The target is a bacterial tetratricopeptide repeat protein.

Target sequence: MLEDSTARQPLSNKEKRDLDVEIGFLEGLTKRDPQYVEALQLLGDNYTKRDRFHDGLTVDEHLSRLLPEDSMVYYNLACSYSLTDRIDESITALIKAVHLGYDDSQWMDTDPDLNNVRTDPRYQRIRRQLEVKFSSH

Starting nanobody binder, numbered sequentially along its chain: EVQLVESGGRLVRTGGSLRLSCAASGSTSSISAYGWFRQAPGKEREVVALIIVESGSTWHADFVKGRFTISRDNAKNTVYLQMNSLKPEDTAVYYCAALDRVTKRIYWGQGTQVTVSS

Computed backbone of the complex, before any changes:
């Protein structure tokens, strides 16, 4: 475990209970207002922290329809596709995130949510495109 | 940082009424929703009522519909739960929660005890 910055950390039972209460609040809000972007964003984050990756993917797909020009939304969508073993979709979403302006290559290389996609040869092409795009000035 | 302080919980008889208050302080301008939750002994915390700040939209759980009403005053720093026709199964610690859309955090109060006697 030393030096493994990409490993996900386990949750205590208290942390799980706290997340489940927060998820209940956010599910209540977003069920009543499906356009409630801030609540959806936090709900998606909490689903992922709670290892509810398919629920997180559903939220991130919804967010991509609400905010089709938001680079961070497509980055998170790529993470959700990676976490659910949808590699082709993850690559497509990551390309779009970079196109829309996502530029944190250091986090992209270390984010544990992208472990499944980072081994795909197309990932290196995305990384090269990101370096060229954001270092050319 | 947001702090929430609940008040108004006490012992009441079946059929009685209570009004709970939740005072929000600190950086409250970005709070976008409030909720009342309750936790009975040995049970998980459950949502009772919600209010969305911008629209004023409210929602109430079916087990309290017609009996409890969430509201927010015009000063915009206090949220209420009016509780009518109380039953012994309403006995719980009641918590206020607030969602801050800027910090993306949910803040919780300390809770206030409501006890409904037969």
């Amino acid at each position: 475990m030393l030096e493994d910055s990409t490993a996900r950390q386990p949750l205590s039972n208290k942390e799980k209970r706290d997340l489940d209460v927060e998820i209940g609040f956010l599910e209540g809000l977003t069920k009543r207002d499906p356009q409630y972007v801030e609540a959806l964003q936090l709900l998606g984050d909490n689903y992922t922290k709670r290892d509810r990756f398919h629920d997180g993917l559903t939220v991130d797909e919804h967010l991509s329809r609400l905010l089709p020009e938001d680079s961070m939304v497509y980055y998170n969508l790529a993470c959700s596709y990676s976490l659910t073993d949808r590699i082709d979709e993850s690559i497509t979403a990551l390309i779009k995130a970079v196109h829309l302006g996502y530029d944190d290559s250091q986090w992209m290389d270390t984010d544990p949510d992208l472990n499944n996609v980072r081994t795909d040869p197309r990932y290196q092409r995305i990384r090269r495109q990101l370096e060229v795009k954001f270092s050319s000035h | 940082e947001v702090q929430l302080v609940e008040s108004g919980g006490r012992l009441v008889r079946t059929g009685g009424s209570l009004r709970l208050s939740c005072a929000a302080s600190g950086s409250t301008s970005s709070i976008s929703a409030y909720g009342w939750f309750r936790q009975a002994p040995g049970k998980e915390r459950e949502v009772v009522a919600l209010i969305i700040v911008e629209s004023g939209s409210t929602w109430h759980a079916d087990f309290v519909k017609g009996r409890f009403t969430i509201s927010r005053d015009n000063a915009k720093n206090t949220v209420y739960l009016q509780m009518n026709s109380l039953k012994p199964e309403d006995t719980a610690v009641y918590y206020c929660a607030a969602l801050d859309r800027v910090t993306k955090r949910i803040y919780w109060g300390q809770g206030t005890q409501v006890t409904v006697s037969s």

Every structure and outcome here is a computed prediction rather than a measurement.

We begin with L50M/L99W in the binder. L50, in CDR2, lies against the target's F25, G28 and L29, and L99, in CDR3, against its F25, L26 and A39. The variant is predicted to bind far more loosely than the starting sequence, which remains our working design. It has no reliable bound arrangement, so we cannot read off new contacts. Tryptophan may be too bulky for this hydrophobic patch on the target's helices, though the methionine could share the blame.

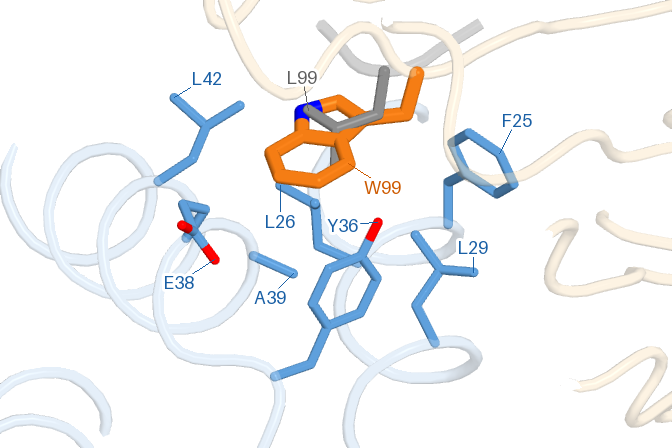
L99W, with the old side chain in gray, the new one in orange and target residues, including F25, L26 and A39, in blue. In every panel, a dashed line is a polar contact in that particular model; the text goes by what most predictions agree on, which may be fewer bonds.

Next comes Y34M/I106M. The binder's Y34, in CDR1, only grazes target F25, whereas I106, in CDR3, rests on target E22, F25, L26 and L42. The prediction marks this pair as affinity-lowering, and we leave it behind. M34 stays peripheral, while M106 keeps E22 and F25 but gives up L26 and L42. Elsewhere, binder I52 gains target R32, but binder S32 loses a backbone hydrogen bond to target Y36, and L99 parts from target A39. Flexible methionine probably fills the space by the target's leucines less well than branched isoleucine.

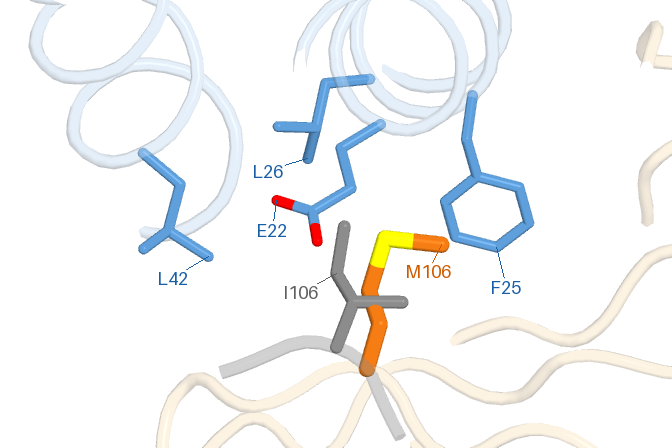
I106M beside target E22, F25, L26 and L42.

Now consider S32E/Y34F, both in CDR1. S32 nestles against Y36, in a target loop, with hydrogen bonding that includes the backbone; Y34 just skims target F25. The predicted effect on binding is strongly unfavorable, so the working design stands. No dependable pose emerges. A long, charged glutamate might disrupt the close fit to Y36 and be repelled by the target's nearby E38.

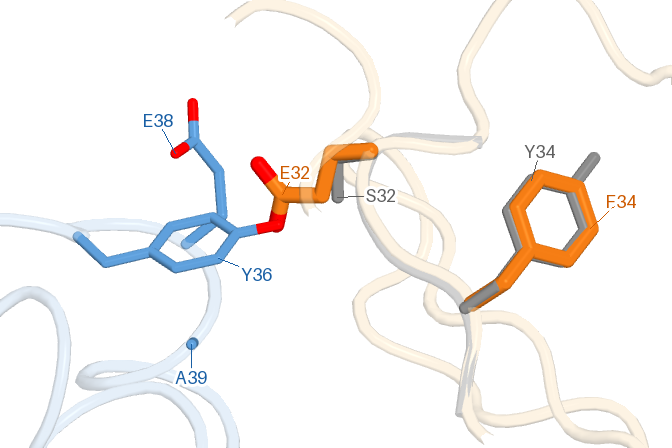
S32E/Y34F laid onto the earlier design's pose, with target Y36, E38 and A39.

The following round brings G35V/I52R. G35, in CDR1, has only glancing contact with target F25, and I52, in CDR2, leans on target Y36. The computed interface is far worse than that of the working design, and we keep neither mutation. The binder cannot be placed with confidence. Valine adds bulk where there was no side chain, and arginine brings positive charge near target R32; either could be the trouble.

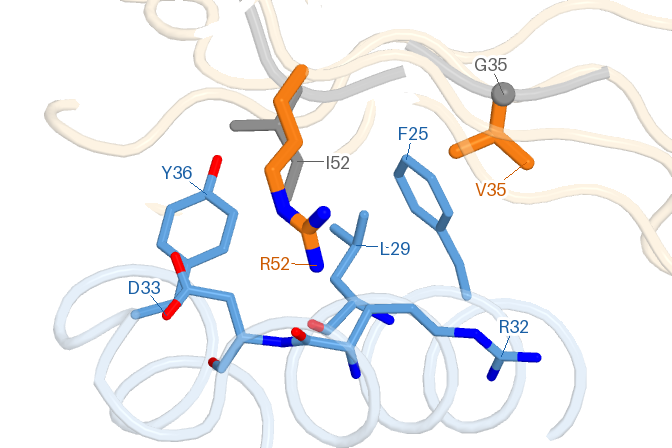
G35V/I52R superimposed on the earlier design's pose, with target F25, L29, R32, D33 and Y36.

With S32D/K104N, we change the serine that hydrogen-bonds to target Y36 and the CDR3 lysine that hydrogen-bonds to target Q41. Binding is expected to be much looser, so the pair is dropped. Again the bound geometry is uncertain. Aspartate is shorter than glutamate but has the same charge, so position 32 may be a poor home for an acid, although we cannot separate this from K104N.

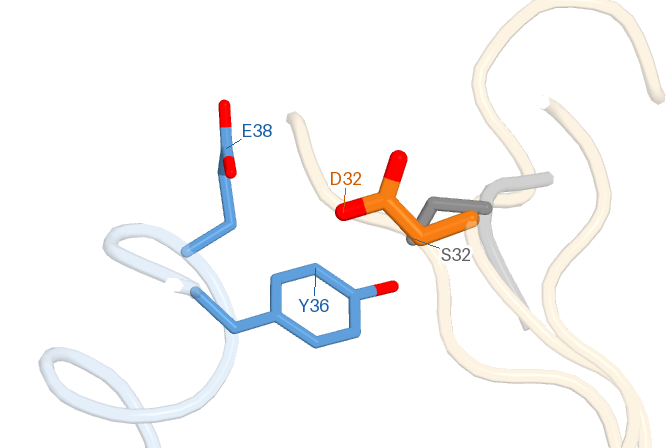
S32D laid onto the earlier design's pose, near target Y36 and E38.

What about S32V/I106Y? S32 is the hydrogen-bonding partner of target Y36, and I106 sits among target E22, F25, L26 and L42. This variant is predicted to lower affinity sharply, and we set it aside. There is no trustworthy complex to inspect, but chemistry offers suspects: valine lacks serine's hydroxyl, and a tyrosine ring may overfill the space that isoleucine occupies.

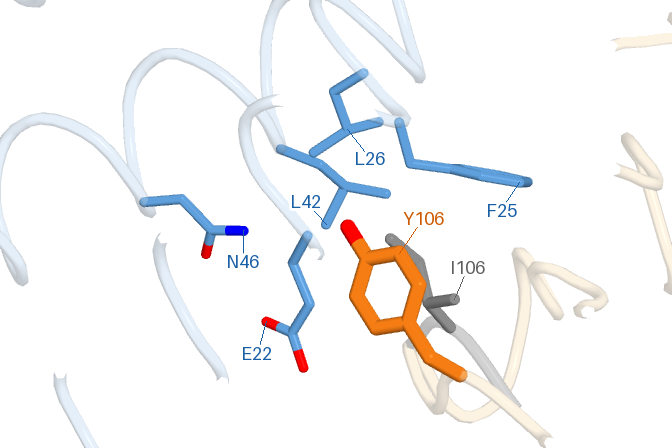
I106Y among target E22, F25, L26, L42 and N46.

We turn to A33S/R101S. A33, in CDR1, touches target L29 and Y36, and R101, in CDR3, lies along target E38. The modelled effect on binding is favorable, and this becomes the working design. S33 keeps alanine's contacts and adds a hydrogen bond to Y36, S101 still meets E38, and binder L99 now reaches Y36 too. A small hydroxyl that adds a bond without spoiling the packing is a plausible explanation. Shedding a flexible arginine, which showed no salt bridge to E38, may also help.

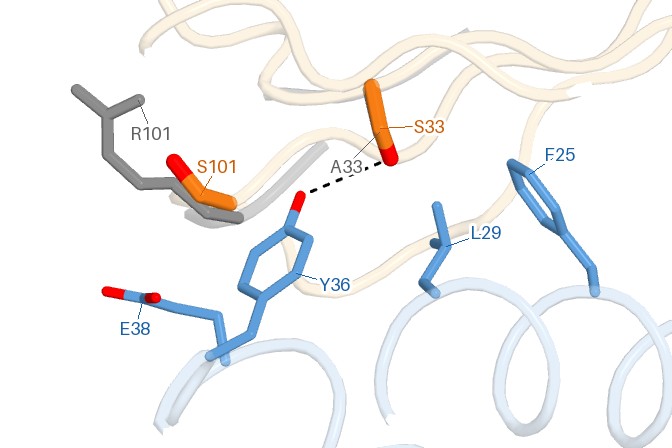
A33S/R101S with target F25, L29, Y36 and E38.

On that background comes S32T/S101F. S32 touches and hydrogen-bonds to target Y36, and S101 contacts target E38. The interface is computed to be worse than the working design's, so both serines stay. T32 holds on to Y36, with backbone hydrogen bonding as well, and F101 still meets E38, but binder I106 loses target L42. The extra bulk may shift the binder, or a phenyl ring may suit the acidic neighbor poorly; the local contacts do not settle it.

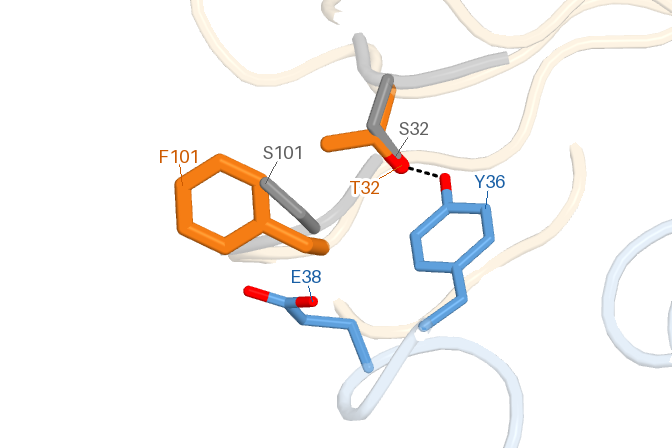
S32T/S101F next to target Y36 and E38.

S32A/I106G shortens both side chains, the serine bonded to target Y36 and the isoleucine spanning target E22, F25, L26 and L42. The prediction is a far looser binder, which we do not carry forward. It finds no convincing position on the target. Alanine removes the hydroxyl and glycine the whole hydrophobic side chain, so support is probably lost at both sites.

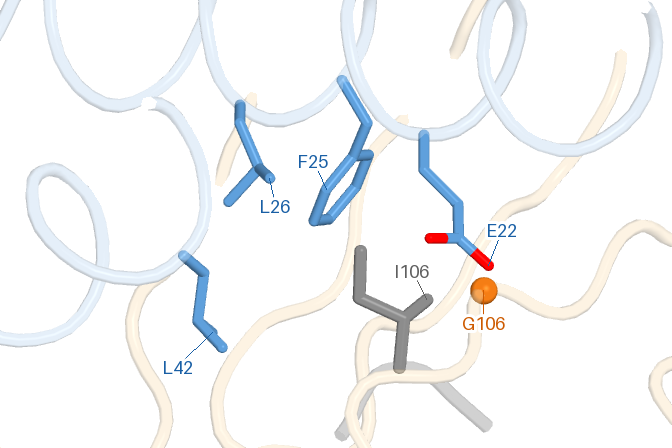
I106G facing target E22, F25, L26 and L42.

In CDR3 we now have V102S/K104L. V102 makes no lasting contact with the target, while K104 hydrogen-bonds to target Q41. The pair is predicted to enhance affinity, and both mutations join the working design. S102 likewise has no steady partner, and L104 trades the hydrogen bond for packing against target E38. Leucine against the carbon portion of that glutamate may be worth more than a flexible lysine's bond, for which water competes. An indirect contribution from S102 is also possible.

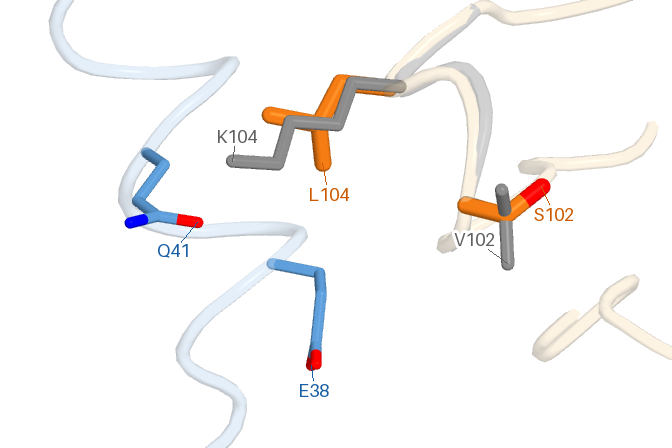
V102S/K104L with target E38 and Q41.

Then we try I52H/L99I. In the working design, I52 lies against target R32 and Y36, and L99 against target F25, Y36 and A39. The expected effect on binding is very unfavorable, and we discard the pair. With the pose unresolved, we can only infer why. Histidine is more polar than isoleucine, and at 99, moving the branch closer to the backbone changes shape even though size is conserved.

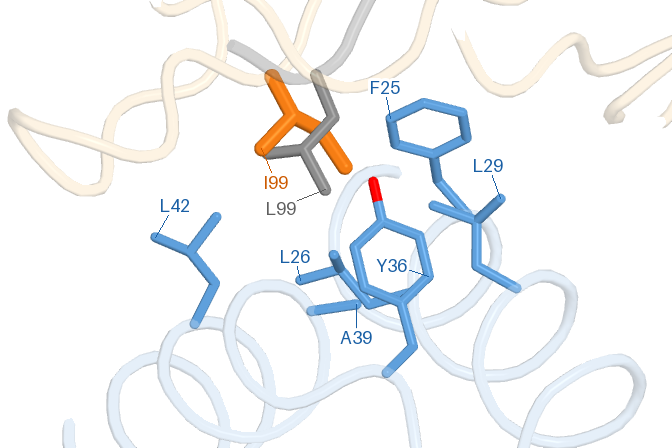
L99I amid target residues including F25, Y36 and A39.

L99I/S101Y repeats that mutation with a different partner. L99 starts against target F25, Y36 and A39, and S101 against target E38. The modelled interface falls far below the working design, which we retain. Once more, no pose is reliable. The recurrence casts suspicion on L99I without isolating it, since the earlier variant with a ring at 101 also lost ground.

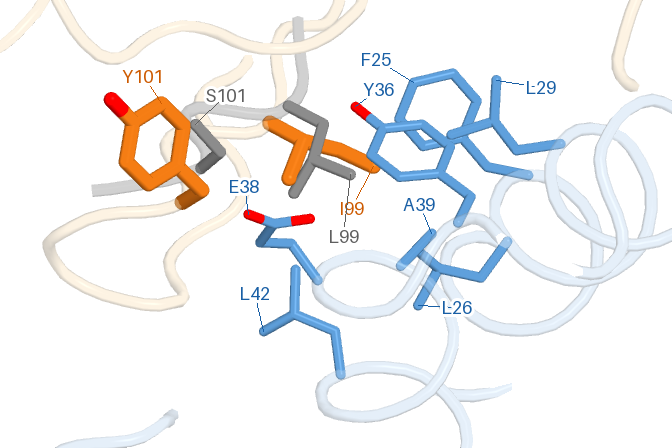
L99I/S101Y with target residues including F25, Y36, E38 and A39.

Back in CDR1, take S33G/Y34R. S33 touches target L29 and Y36 and hydrogen-bonds to the latter; Y34 brushes target F25. Predicted binding is about on par with the working design, which stays as it is. G33 makes a backbone hydrogen bond to Y36, and R34 only skims F25 and L29. Binder I52 picks up target L29 as L50 lets it go, and L99 loses target F25. These exchanges may roughly cancel, with the backbone bond standing in for serine's.

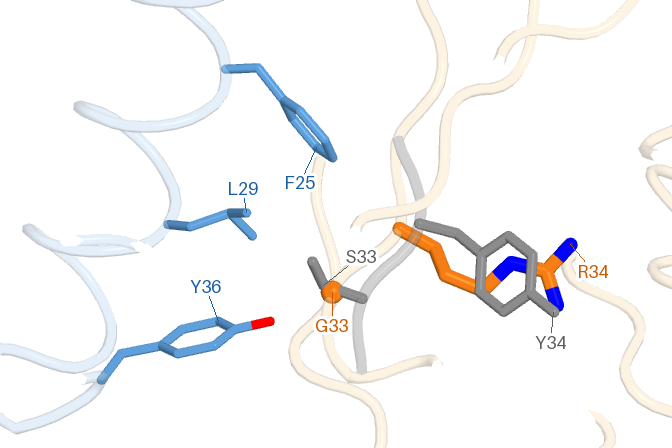
S33G/Y34R beside target F25, L29 and Y36.

Our next round is A98Q/L104Y, in CDR3. A98 scarcely reaches target F25, and L104 rests on target E38. The variant is computed to lower affinity, so we pass over it. Q98 still only grazes F25, and Y104 still rests on E38. Both side chains are larger, but the contacts do not explain the decline.

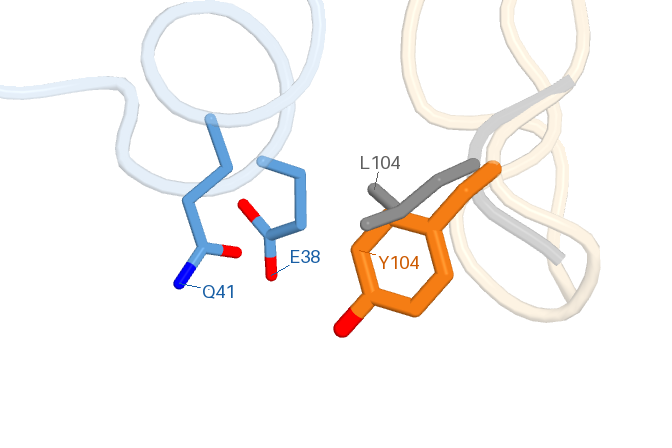
L104Y near target E38 and Q41.

S30G/V53L changes a residue in CDR1 and another in CDR2, neither in steady contact with the target. The predicted effect on binding is favorable, and the working design takes up both mutations. G30 and L53 make no steady contact either, so the interface offers no direct explanation. Perhaps they alter how the loops present the neighboring binder residues S32, S33 and I52.

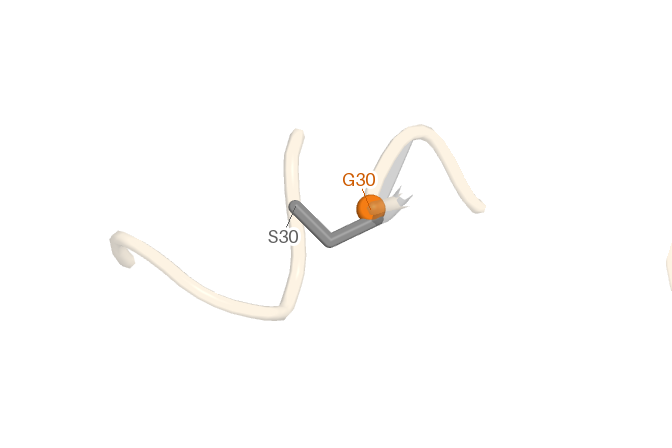
S30G, with no target residue close enough to be drawn.

Now look at S32Y/S33N. Both serines touch and hydrogen-bond to target Y36, and S33 also meets target L29. The predicted interface is far worse than the working design's, and the serines remain. Binder Y32 hardly reaches Y36, N33 retains only L29, and binder I52 loses Y36 as well. The larger side chains seem to prevent the close approach that this target tyrosine requires.

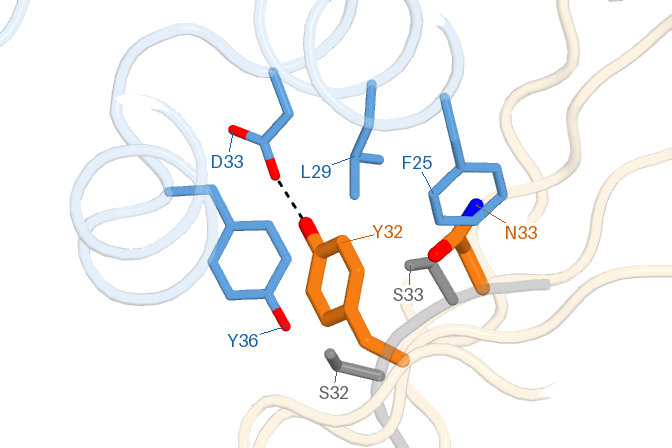
S32Y/S33N with target F25, L29, D33 and Y36.

With L99V/I106L, we exchange hydrophobic residues in CDR3. L99 now contacts target F25, L29, Y36 and A39, and I106 contacts target E22, F25, L26 and L42. Binding is expected to be looser, so the working design is unchanged. V99 keeps only F25, and L106 loses L26. Valine is probably too short to span its patch, and leucine may not reproduce isoleucine's fit.

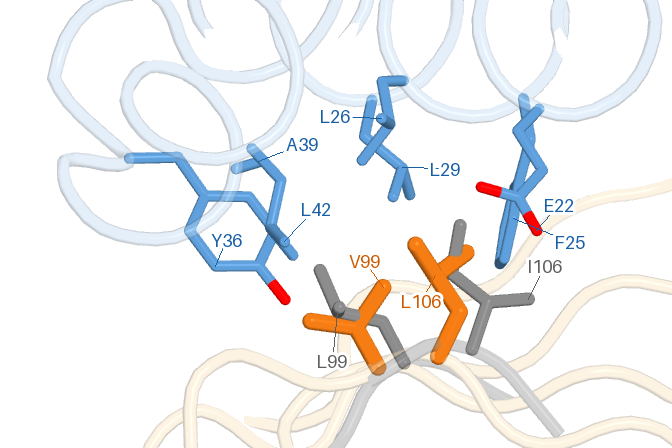
L99V/I106L among target E22, F25, L26, L29, Y36, A39 and L42.

The best design overall therefore carries S30G/A33S/V53L/R101S/V102S/K104L. Its interface is confidently modelled and is predicted to be far better than the one we started with.

Final sequence: EVQLVESGGRLVRTGGSLRLSCAASGSTSGISSYGWFRQAPGKEREVVALIILESGSTWHADFVKGRFTISRDNAKNTVYLQMNSLKPEDTAVYYCAALDSSTLRIYWGQGTQVTVSS

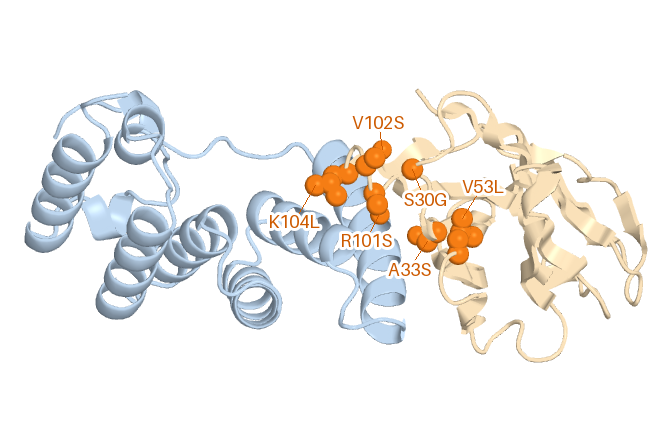
The whole final complex, with the target in pale blue, the binder in pale orange and the side chains that differ from the start as orange spheres.

So what does this target want? The predictions favor a closely fitted hydrophobic cover over its helical surface around F25, L26, L29 and L42. On the binder, that means leucine at 99 and isoleucine at 106, supported by L50 and A97, with framework F37, R45 and W108 covering target V21. At the target's Y36, they favor small hydrogen-bonding residues, serine at binder positions 32 and 33, with I52 alongside and W59 against target R32. Beside target E38, they favor serine at 101 and leucine at 104, with no apparent need for positive charge.

Because the mutations come in pairs, each of these preferences is an inference. With that caution, the predictions argue against charge, bulk or loss of the hydroxyl at binder position 32, polar or charged replacements at 52, and aromatic rings at 101 or 104. They also discourage changing size or branching at 99 and 106, where even variants that swap leucine and isoleucine are predicted to bind less well.